Engineer: The target is a TsaA-like domain-containing protein from Caldisphaera: MRNSQIVLKPIGEVINDHSDEEVRNSLFGVHGKILIYDDYKDGICCLEGFSHIIVIGYAHKLKEEDKKVLKVRLRKIERLYNIQTPEVGVFSSGSPARPNLLIVSILKLININNNVLEVDNLDMYDKTPILDIRPFTIERIPQEEIKVPEWYEKIFNKNK

The starting design is a 92-residue minibinder: GLEEELREARRKFREVLKSGSVRAFFDFARFVKEGLERLAAEYAGSARRAAVIERLAEAARRLLAEIKKNPLFQNAVKAMESNIDSIVRRYQ

A model of the two together, with the target as the first chain:
């Protein structure tokens, strides 16, 4: 039987002075930091000057049963706006409760001091392991009109 | 400038009142957050920076008070107030 397991190593971790509750309840994330471990410090060379980065984290505080989630509601939107959202496939959402517990975020890169990145829009809890960082660049954005399905648009058009 | 930020924030808030929609609130909140950051950048190194940021922040808080009891926005208003407070503290 062939082993199909993939093993990833963290390259860093979140340093977040905001509580988990503050992060969870934020509209646009919080101000915080990402520590890059010494073994990977050379990898952030020339990252200075990119205003935004894509950061991939691992939702380490979730449980094994959360890895089995394939359908979700958009819980943050439900909580923030006191509305109900449809249950959708997890890949149609950004929920960290998903097979590999990945968090994919676009963060504003404010500053780099040694191996510490100062960021905004941080939507990850303190000590969240970071798996990868990439620059967010214009050529990676589709140049055509970006469309979403009707069920997604209706969420933002709801009122009471 | 500050006056432009105030004017546009009020305009977007009127859209929140008119439509009562999640989208209008999201647009207003994002504009205010980004406006505070634009003012911080514009007044970098100035002794007036904290005061200018506080002017927009206070205007936003007064607008939010008008919808604080609307069930649709109660939690979002709290989240936005917390975000504004955090930004203001960064520049004190």
């Amino acid at each position: 039987m062939r082993n199909s397991q993939i093993v990833l190593k963290p390259i860093g971790e979140v340093i977040n002075d905001h509580s988990d509750e503050e992060v969870r309840n934020s509209l646009f994330g919080v101000h915080g930091k990402i520590l890059i471990y010494d073994d990977y410090k050379d990898g952030i060379c020339c990252l200075e000057g990119f205003s935004h980065i894509i950061v991939i984290g691992y939702a380490h505080k979730l449980k094994e049963e959360d890895k089995k989630v394939l359908k979700v509601r958009l819980r943050k939107i439900e909580r923030l706006y006191n509305i109900q959202t449809p249950e959708v496939g997890v890949f149609s959402s950004g929920s960290p409760a998903r097979p590999n517990l990945l968090i994919v975020s676009i963060l504003k890169l404010i500053n780099i001091n040694n191996n510490v990145l100062e960021v905004d829009n941080l939507d990850m809890y303190d000590k969240t392991p970071i798996l990868d960082i990439r620059p967010f660049t214009i050529e990676r954005i589709p140049q055509e009109e970006i469309k979403v399905p009707e069920w997604y648009e209706k969420i933002f058009n709801k009122n009471k | 400038g500050l006056e432009e930020e105030l004017r546009e924030a009020r305009r977007k808030f009127r859209e929140v009142l008119k439509s009562g929609s999640v989208r209008a609130f999201f647009d207003f909140a994002r504009f205010v957050k980004e406006g505070l950051e634009r003012l911080a950048a514009e007044y970098a190194g100035s002794a007036r920076r904290a005061a200018v940021i506080e002017r927009l922040a206070e205007a936003a808080r007064r607008l939010l008070a008008e919808i604080k009891k609307n069930p649709l926005f109660q939690n979002a208003v709290k989240a936005m107030e917390s975000n504004i407070d955090s930004i203001v503290r960064r520049y004190q």

Where do they meet?

Analyst: The binder's second and fourth helices cover the target's Leu27 and Phe28 loop and its helical Leu80, Tyr81 and Phe156, with charged groups nearby. All structures and binding effects here come from computation, not measurement. Substituted residues are always the binder's, and the partners they touch are the target's.

Engineer: What about Arg23 to Met, Glu37 to Lys and Asn75 to Glu?

Analyst: Arg23 forms a salt bridge with Glu153, Glu37 forms one with Lys108, and Asn75 hydrogen-bonds to Arg79's backbone. This mutant is expected to hurt badly. Those interactions disappear, and Lys37 pairs with Asp120 but sits near the like-charged Lys108. Any of the substitutions could be responsible.

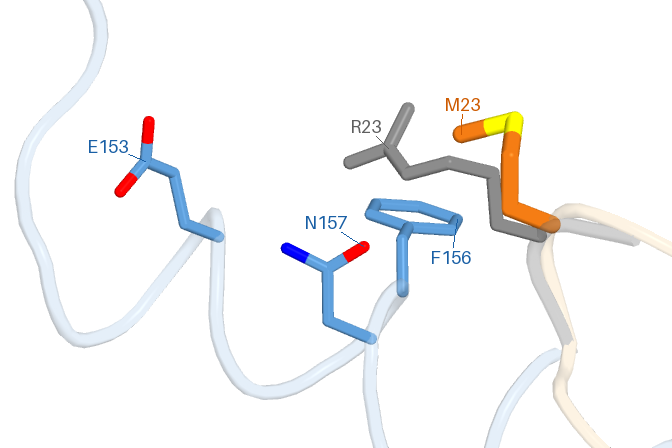
Arg23 to Met near target Glu153 and Phe156, with the old side chain gray, the new one orange and target residues blue. Dashes in these pictures mark polar contacts in a single prediction; the text counts only contacts that most of the models share.

Engineer: And Ser21 to Trp with Glu37 to Lys?

Analyst: Ser21 only grazes the stretch from Phe156 to Asn159, while Glu37 pairs with Lys108. A large drop in affinity is expected. Trp21 rests on Asn157, Lys37 again switches to Asp120, and binder Leu72 leaves Tyr81. The repeated charge reversal is suspect, though not isolated.

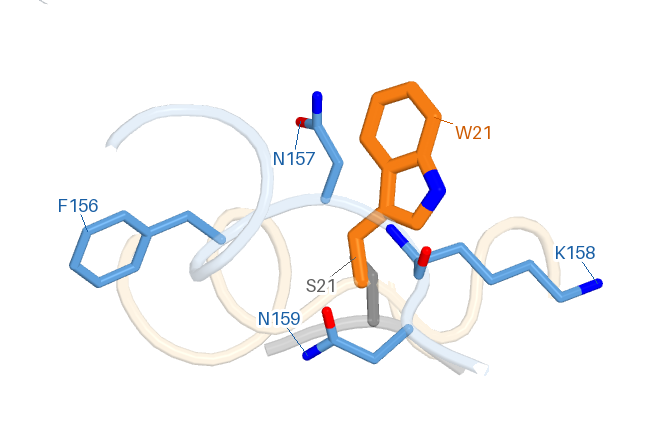
Ser21 to Trp beside target Phe156 through Asn159.

Engineer: How about Val22 to Ile, Arg30 to His and Ser82 to Arg?

Analyst: Val22 touches Tyr81 and Phe156, Arg30 lies against Phe28, and Ser82 has no steady partner. Together they are expected to help, and this mutant becomes the baseline. Ile22 and His30 keep that packing, Arg82 stays free, and binder Glu34 takes over Lys108 from Glu37. Isoleucine may fill the space between the aromatic rings better, but the credit is shared.

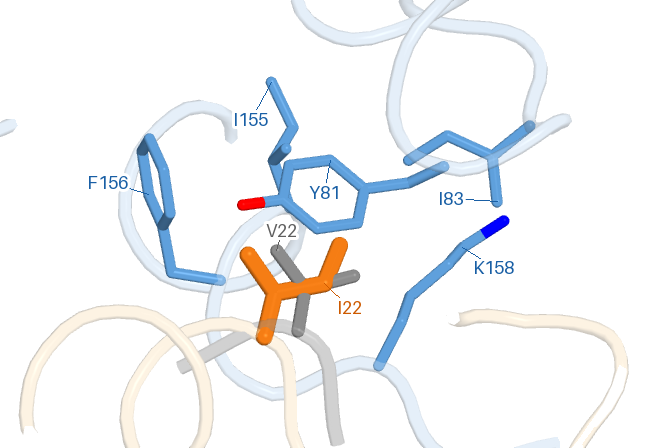
Val22 to Ile near target Tyr81 and Phe156.

Engineer: What do Asn75 to Tyr and Ala79 to Gly do?

Analyst: Asn75 hydrogen-bonds to Asn82 and Arg79's backbone, while Ala79 brushes Asn25, Leu27 and Leu80. They are expected to reduce affinity. Tyr75 packs against Leu80 and Asn82 without those bonds, though Gly79 gains a backbone bond to Leu27. Lost polar contacts or glycine's weak helix preference could explain it.

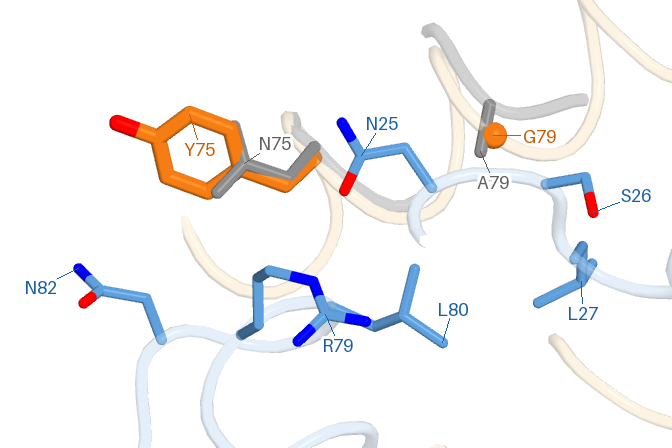
Asn75 to Tyr and Ala79 to Gly near target Leu27, Arg79 and Leu80.

Engineer: Take Ile22 to Pro, Leu72 to Gln and Ile87 to Val.

Analyst: Ile22 contacts Tyr81 and Phe156, Leu72 contacts Tyr81 and Lys160, and Ile87 has no lasting contact. Little change is expected, so the baseline stays. Pro22 loses a backbone bond to Phe156 but touches both rings, and Gln72 still reaches Tyr81. That retained packing may be enough.

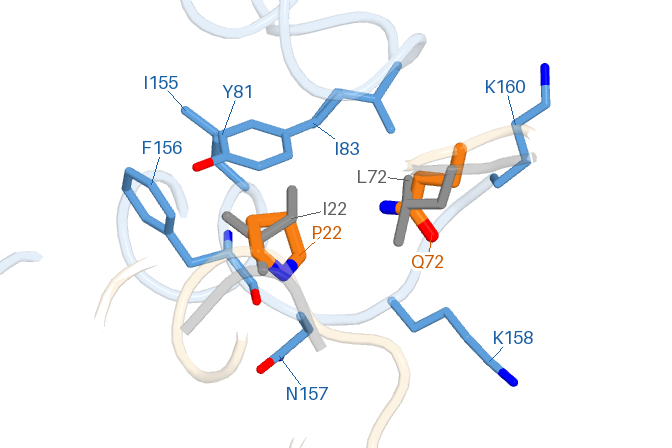
Leu72 to Gln and Ile22 to Pro around target Tyr81 and Phe156.

Engineer: What happens with Ala29 to Leu and Phe73 to Pro?

Analyst: Ala29 sits against Phe28, and Phe73 against Tyr81. The pair is expected to hurt severely. Leu29 adds Leu27 and Pro73 still touches Tyr81, but binder Leu72 loses that ring. Proline may distort the fourth helix, or leucine may crowd the target loop.

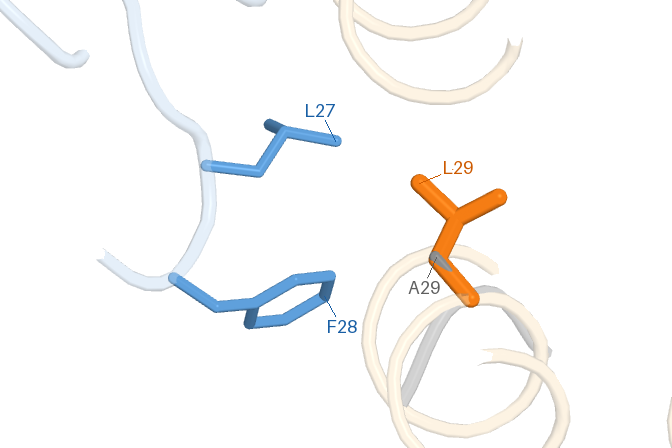
Ala29 to Leu beside target Leu27 and Phe28.

Engineer: And Ala29 to Tyr with Leu72 to Tyr?

Analyst: Ala29 touches Phe28, while Leu72 meets Tyr81 and Lys160. Affinity is expected to fall sharply. The tyrosines add Leu27 and Ile83 respectively, but the binder's Lys33 comes off Phe28, its Met80 leaves Leu27, and its Glu34 loses Lys108. Bulk at position 29 plausibly displaces neighboring contacts, though neither enlargement comes alone.

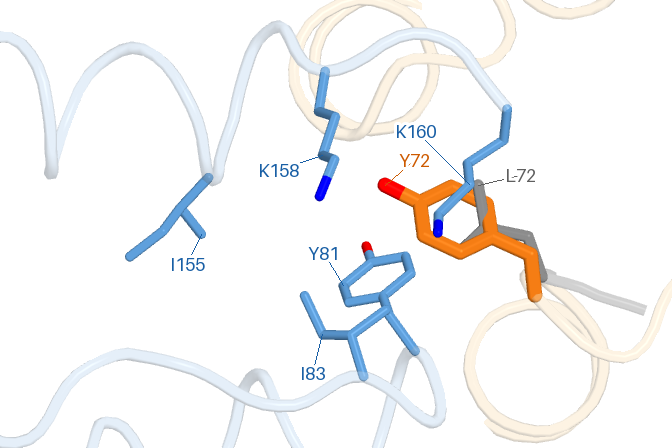
Leu72 to Tyr near target Tyr81, Ile83 and Lys160.

Engineer: How do Ile22 to Ser and Phe25 to Trp fare?

Analyst: Both original residues lean on Tyr81, and Ile22 also meets Phe156. This mutant is expected to reduce affinity greatly. Trp25 stays on Tyr81, but Ser22 loses it, as do binder Leu72 and Phe73. A small polar residue and a larger ring seem to disrupt the cluster around that tyrosine.

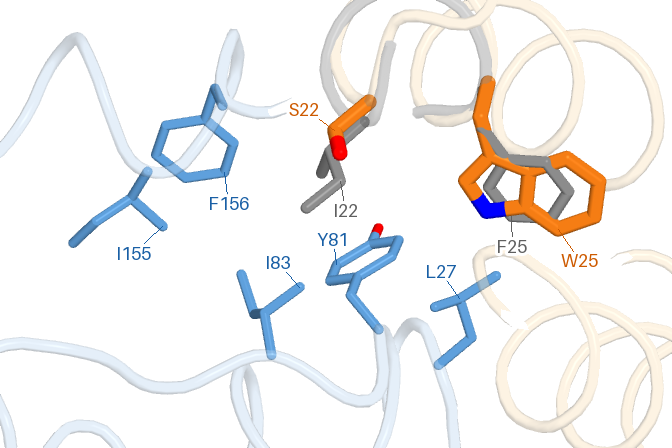
Ile22 to Ser and Phe25 to Trp near target Tyr81 and Phe156.

Engineer: What about Lys68 to Ala with Leu72 to Gln?

Analyst: Lys68 has no steady partner, and Leu72 touches Tyr81 and Lys160. These are expected to enhance affinity, and both enter the baseline. Gln72 lies against Tyr81 and Ile83. Elsewhere on the binder, Arg23 bonds to Asn157, Ala76 packs against Leu80 and Met80 reaches Phe28. The helices may seat better, but Gln72 also appears in a neutral mutant, so it cannot take sole credit.

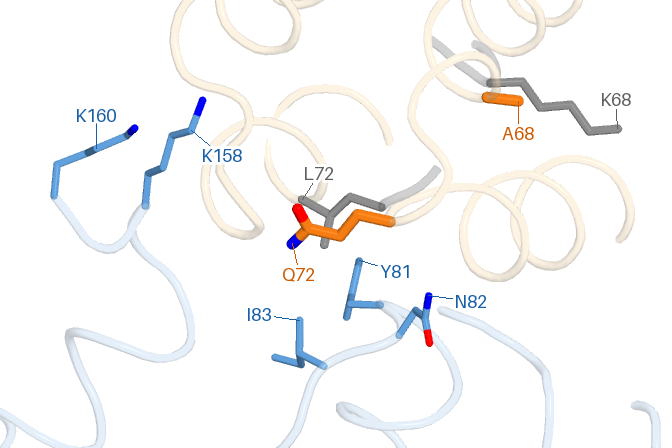
Leu72 to Gln and Lys68 to Ala, with target Tyr81, Ile83 and Lys160.

Engineer: Consider Arg23 to Leu, Phe26 to His and Arg48 to Gln.

Analyst: Arg23 bonds to Glu153, Asn157 and Phe156's backbone, Phe26 touches Phe28, and Arg48 has no stable contact. Expected affinity is about the same. Leu23 only packs against Phe156, and His26 keeps Phe28. The salt bridge appears dispensable, perhaps because packing compensates.

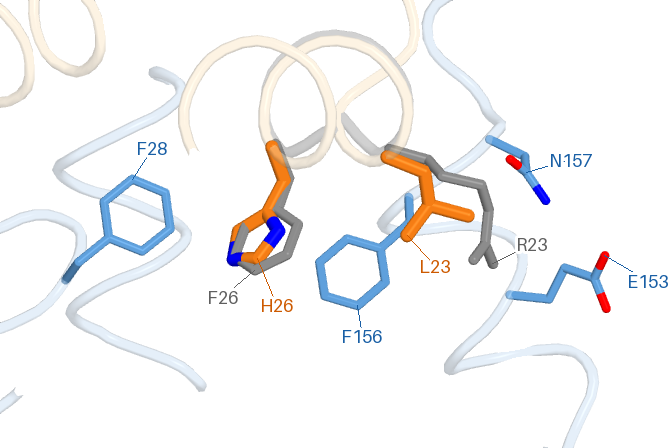
Arg23 to Leu and Phe26 to His, with target Phe28, Glu153 and Phe156.

Engineer: What of Ala79 to Asp, Asn83 to Asp and Arg90 to Lys?

Analyst: Ala79 skims Asn25, Leu27 and Leu80, Asn83 bonds to the backbone of Leu27 and Gly29, and Arg90 bonds to His31. The combination is expected to hurt. Asp79 pairs with Arg79 and Asp83 bonds to Ser26 and the loop backbone, but Lys90 hardly reaches His31. Losing that grip, or shielding acids from water, may outweigh the new bonds.

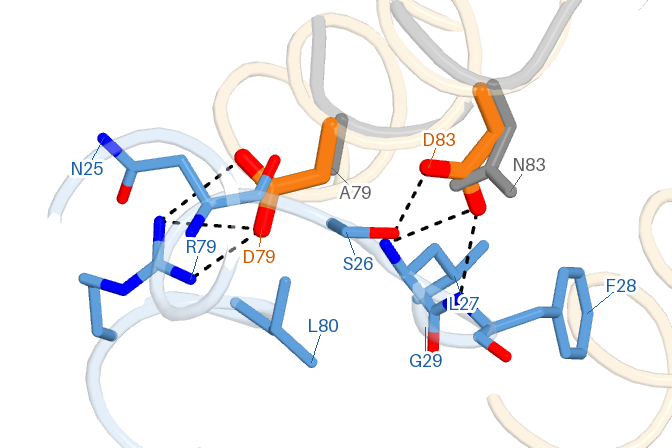
Asn83 to Asp and Ala79 to Asp near target Ser26, Leu27 and Arg79.

Engineer: And Ser21 to Ala, Gln72 to Asn and Phe73 to Leu?

Analyst: Ser21 grazes Phe156 and Asn157, Gln72 contacts Tyr81 and Ile83, and Phe73 contacts Tyr81. Reduced affinity is expected. Ala21 meets Asn157 and Leu73 keeps Tyr81, but Asn72 makes only glancing contact and binder Ala76 loses its packing against Leu80. Asparagine may be too short.

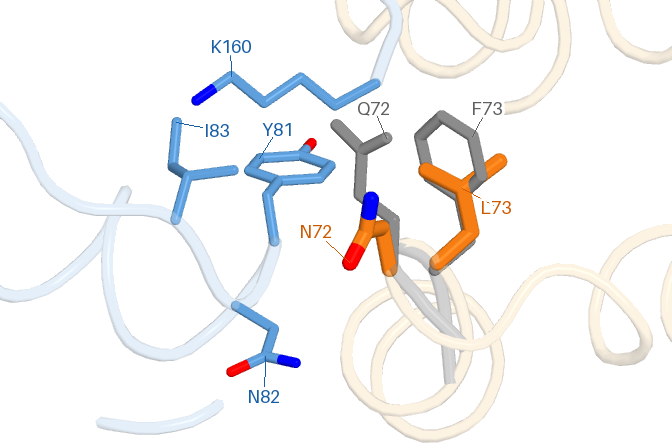
Gln72 to Asn and Phe73 to Leu around target Tyr81 and Ile83.

Engineer: How about Leu6 to Phe with His30 to Arg?

Analyst: Leu6 has no steady target contact, and His30 rests on Phe28. This is expected neither to help nor to hurt. Phe6 finds no partner and Arg30 keeps Phe28, suggesting that either flat side-chain tip suits that ring.

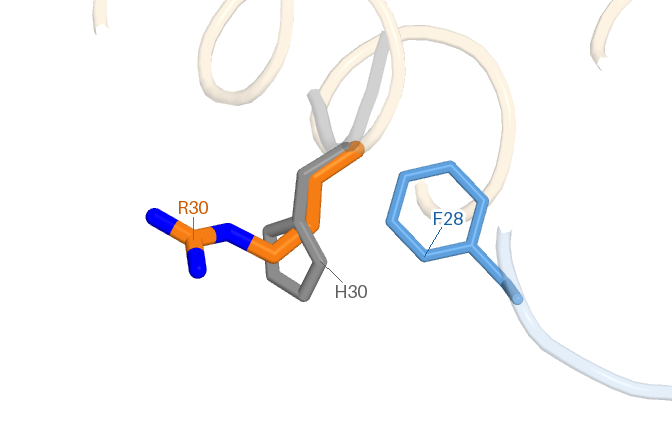
His30 to Arg beside target Phe28.

Engineer: What comes of Arg23 to Leu with Asn83 to Glu?

Analyst: Arg23 engages Glu153, Phe156 and Asn157, while Asn83 bonds to the loop backbone. No real change is expected. Leu23 holds Phe156, and Glu83 trades the backbone bonds for contact with Phe28, close to the like-charged Asp120. Gains and losses may balance.

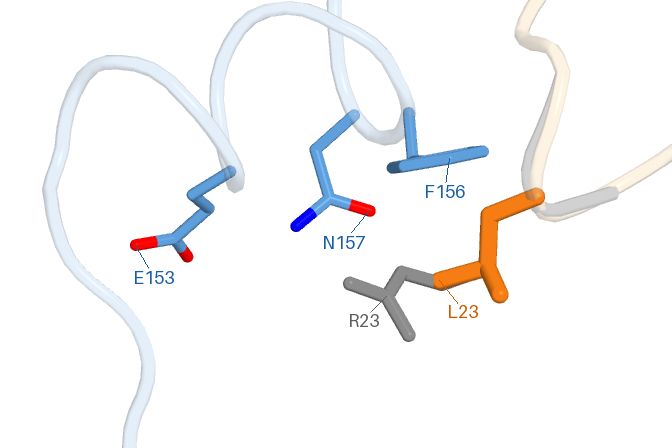
Arg23 to Leu near target Glu153, Phe156 and Asn157.

Engineer: And Ile22 to Phe with Arg23 to Met?

Analyst: Ile22 packs against Tyr81 and Phe156, and Arg23 bonds to Glu153 and Asn157. They are expected to hurt considerably. Both new residues touch Phe156 but lose their backbone bonds to it. Phe22 keeps Tyr81, while binder Gln72 loses it. Crowding by phenylalanine is plausible, although Met23 also appears in another heavy loss.

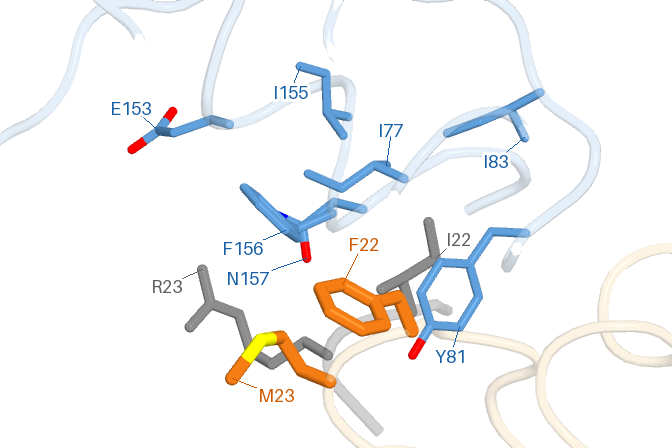
Ile22 to Phe and Arg23 to Met near target Tyr81, Glu153 and Phe156.

Engineer: Which design comes out best?

Analyst: The baseline carrying Ile22, His30, Ala68, Gln72 and Arg82. Its modelled interface is confident, and it is expected to bind far better than the start.

Its sequence is: GLEEELREARRKFREVLKSGSIRAFFDFAHFVKEGLERLAAEYAGSARRAAVIERLAEAARRLLAEIAKNPQFQNAVKAMERNIDSIVRRYQ

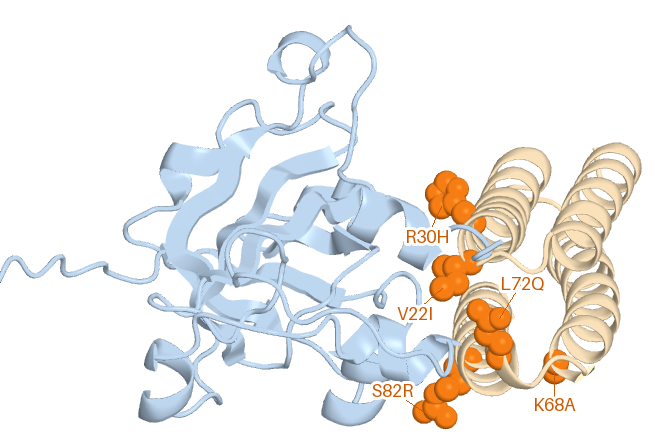
The final complex, with the target pale blue, the binder pale orange and side chains that differ from the start as orange spheres.

Engineer: So what does this target want from a binder?

Analyst: The predictions favor close packing around target Tyr81 and Phe156, using a medium nonpolar residue at binder position 22, phenylalanines at 25 and 73, and glutamine's reach at 72. Target Leu27 and Phe28 suit an aromatic residue at 26, alanine at 29, histidine or arginine at 30, and Met80. The favored polar contacts come from binder Asn75 and Arg90, with Lys33 and Glu34 matching target Asp120 and Lys108. Binder positions 23 and 83 appear more flexible.

The predictions disfavor mutants with bulk at 29, serine or phenylalanine at 22, methionine at 23, lysine at 37, or proline at 73, though each comes with other substitutions. Extra contacts often fail to help when established ones are lost.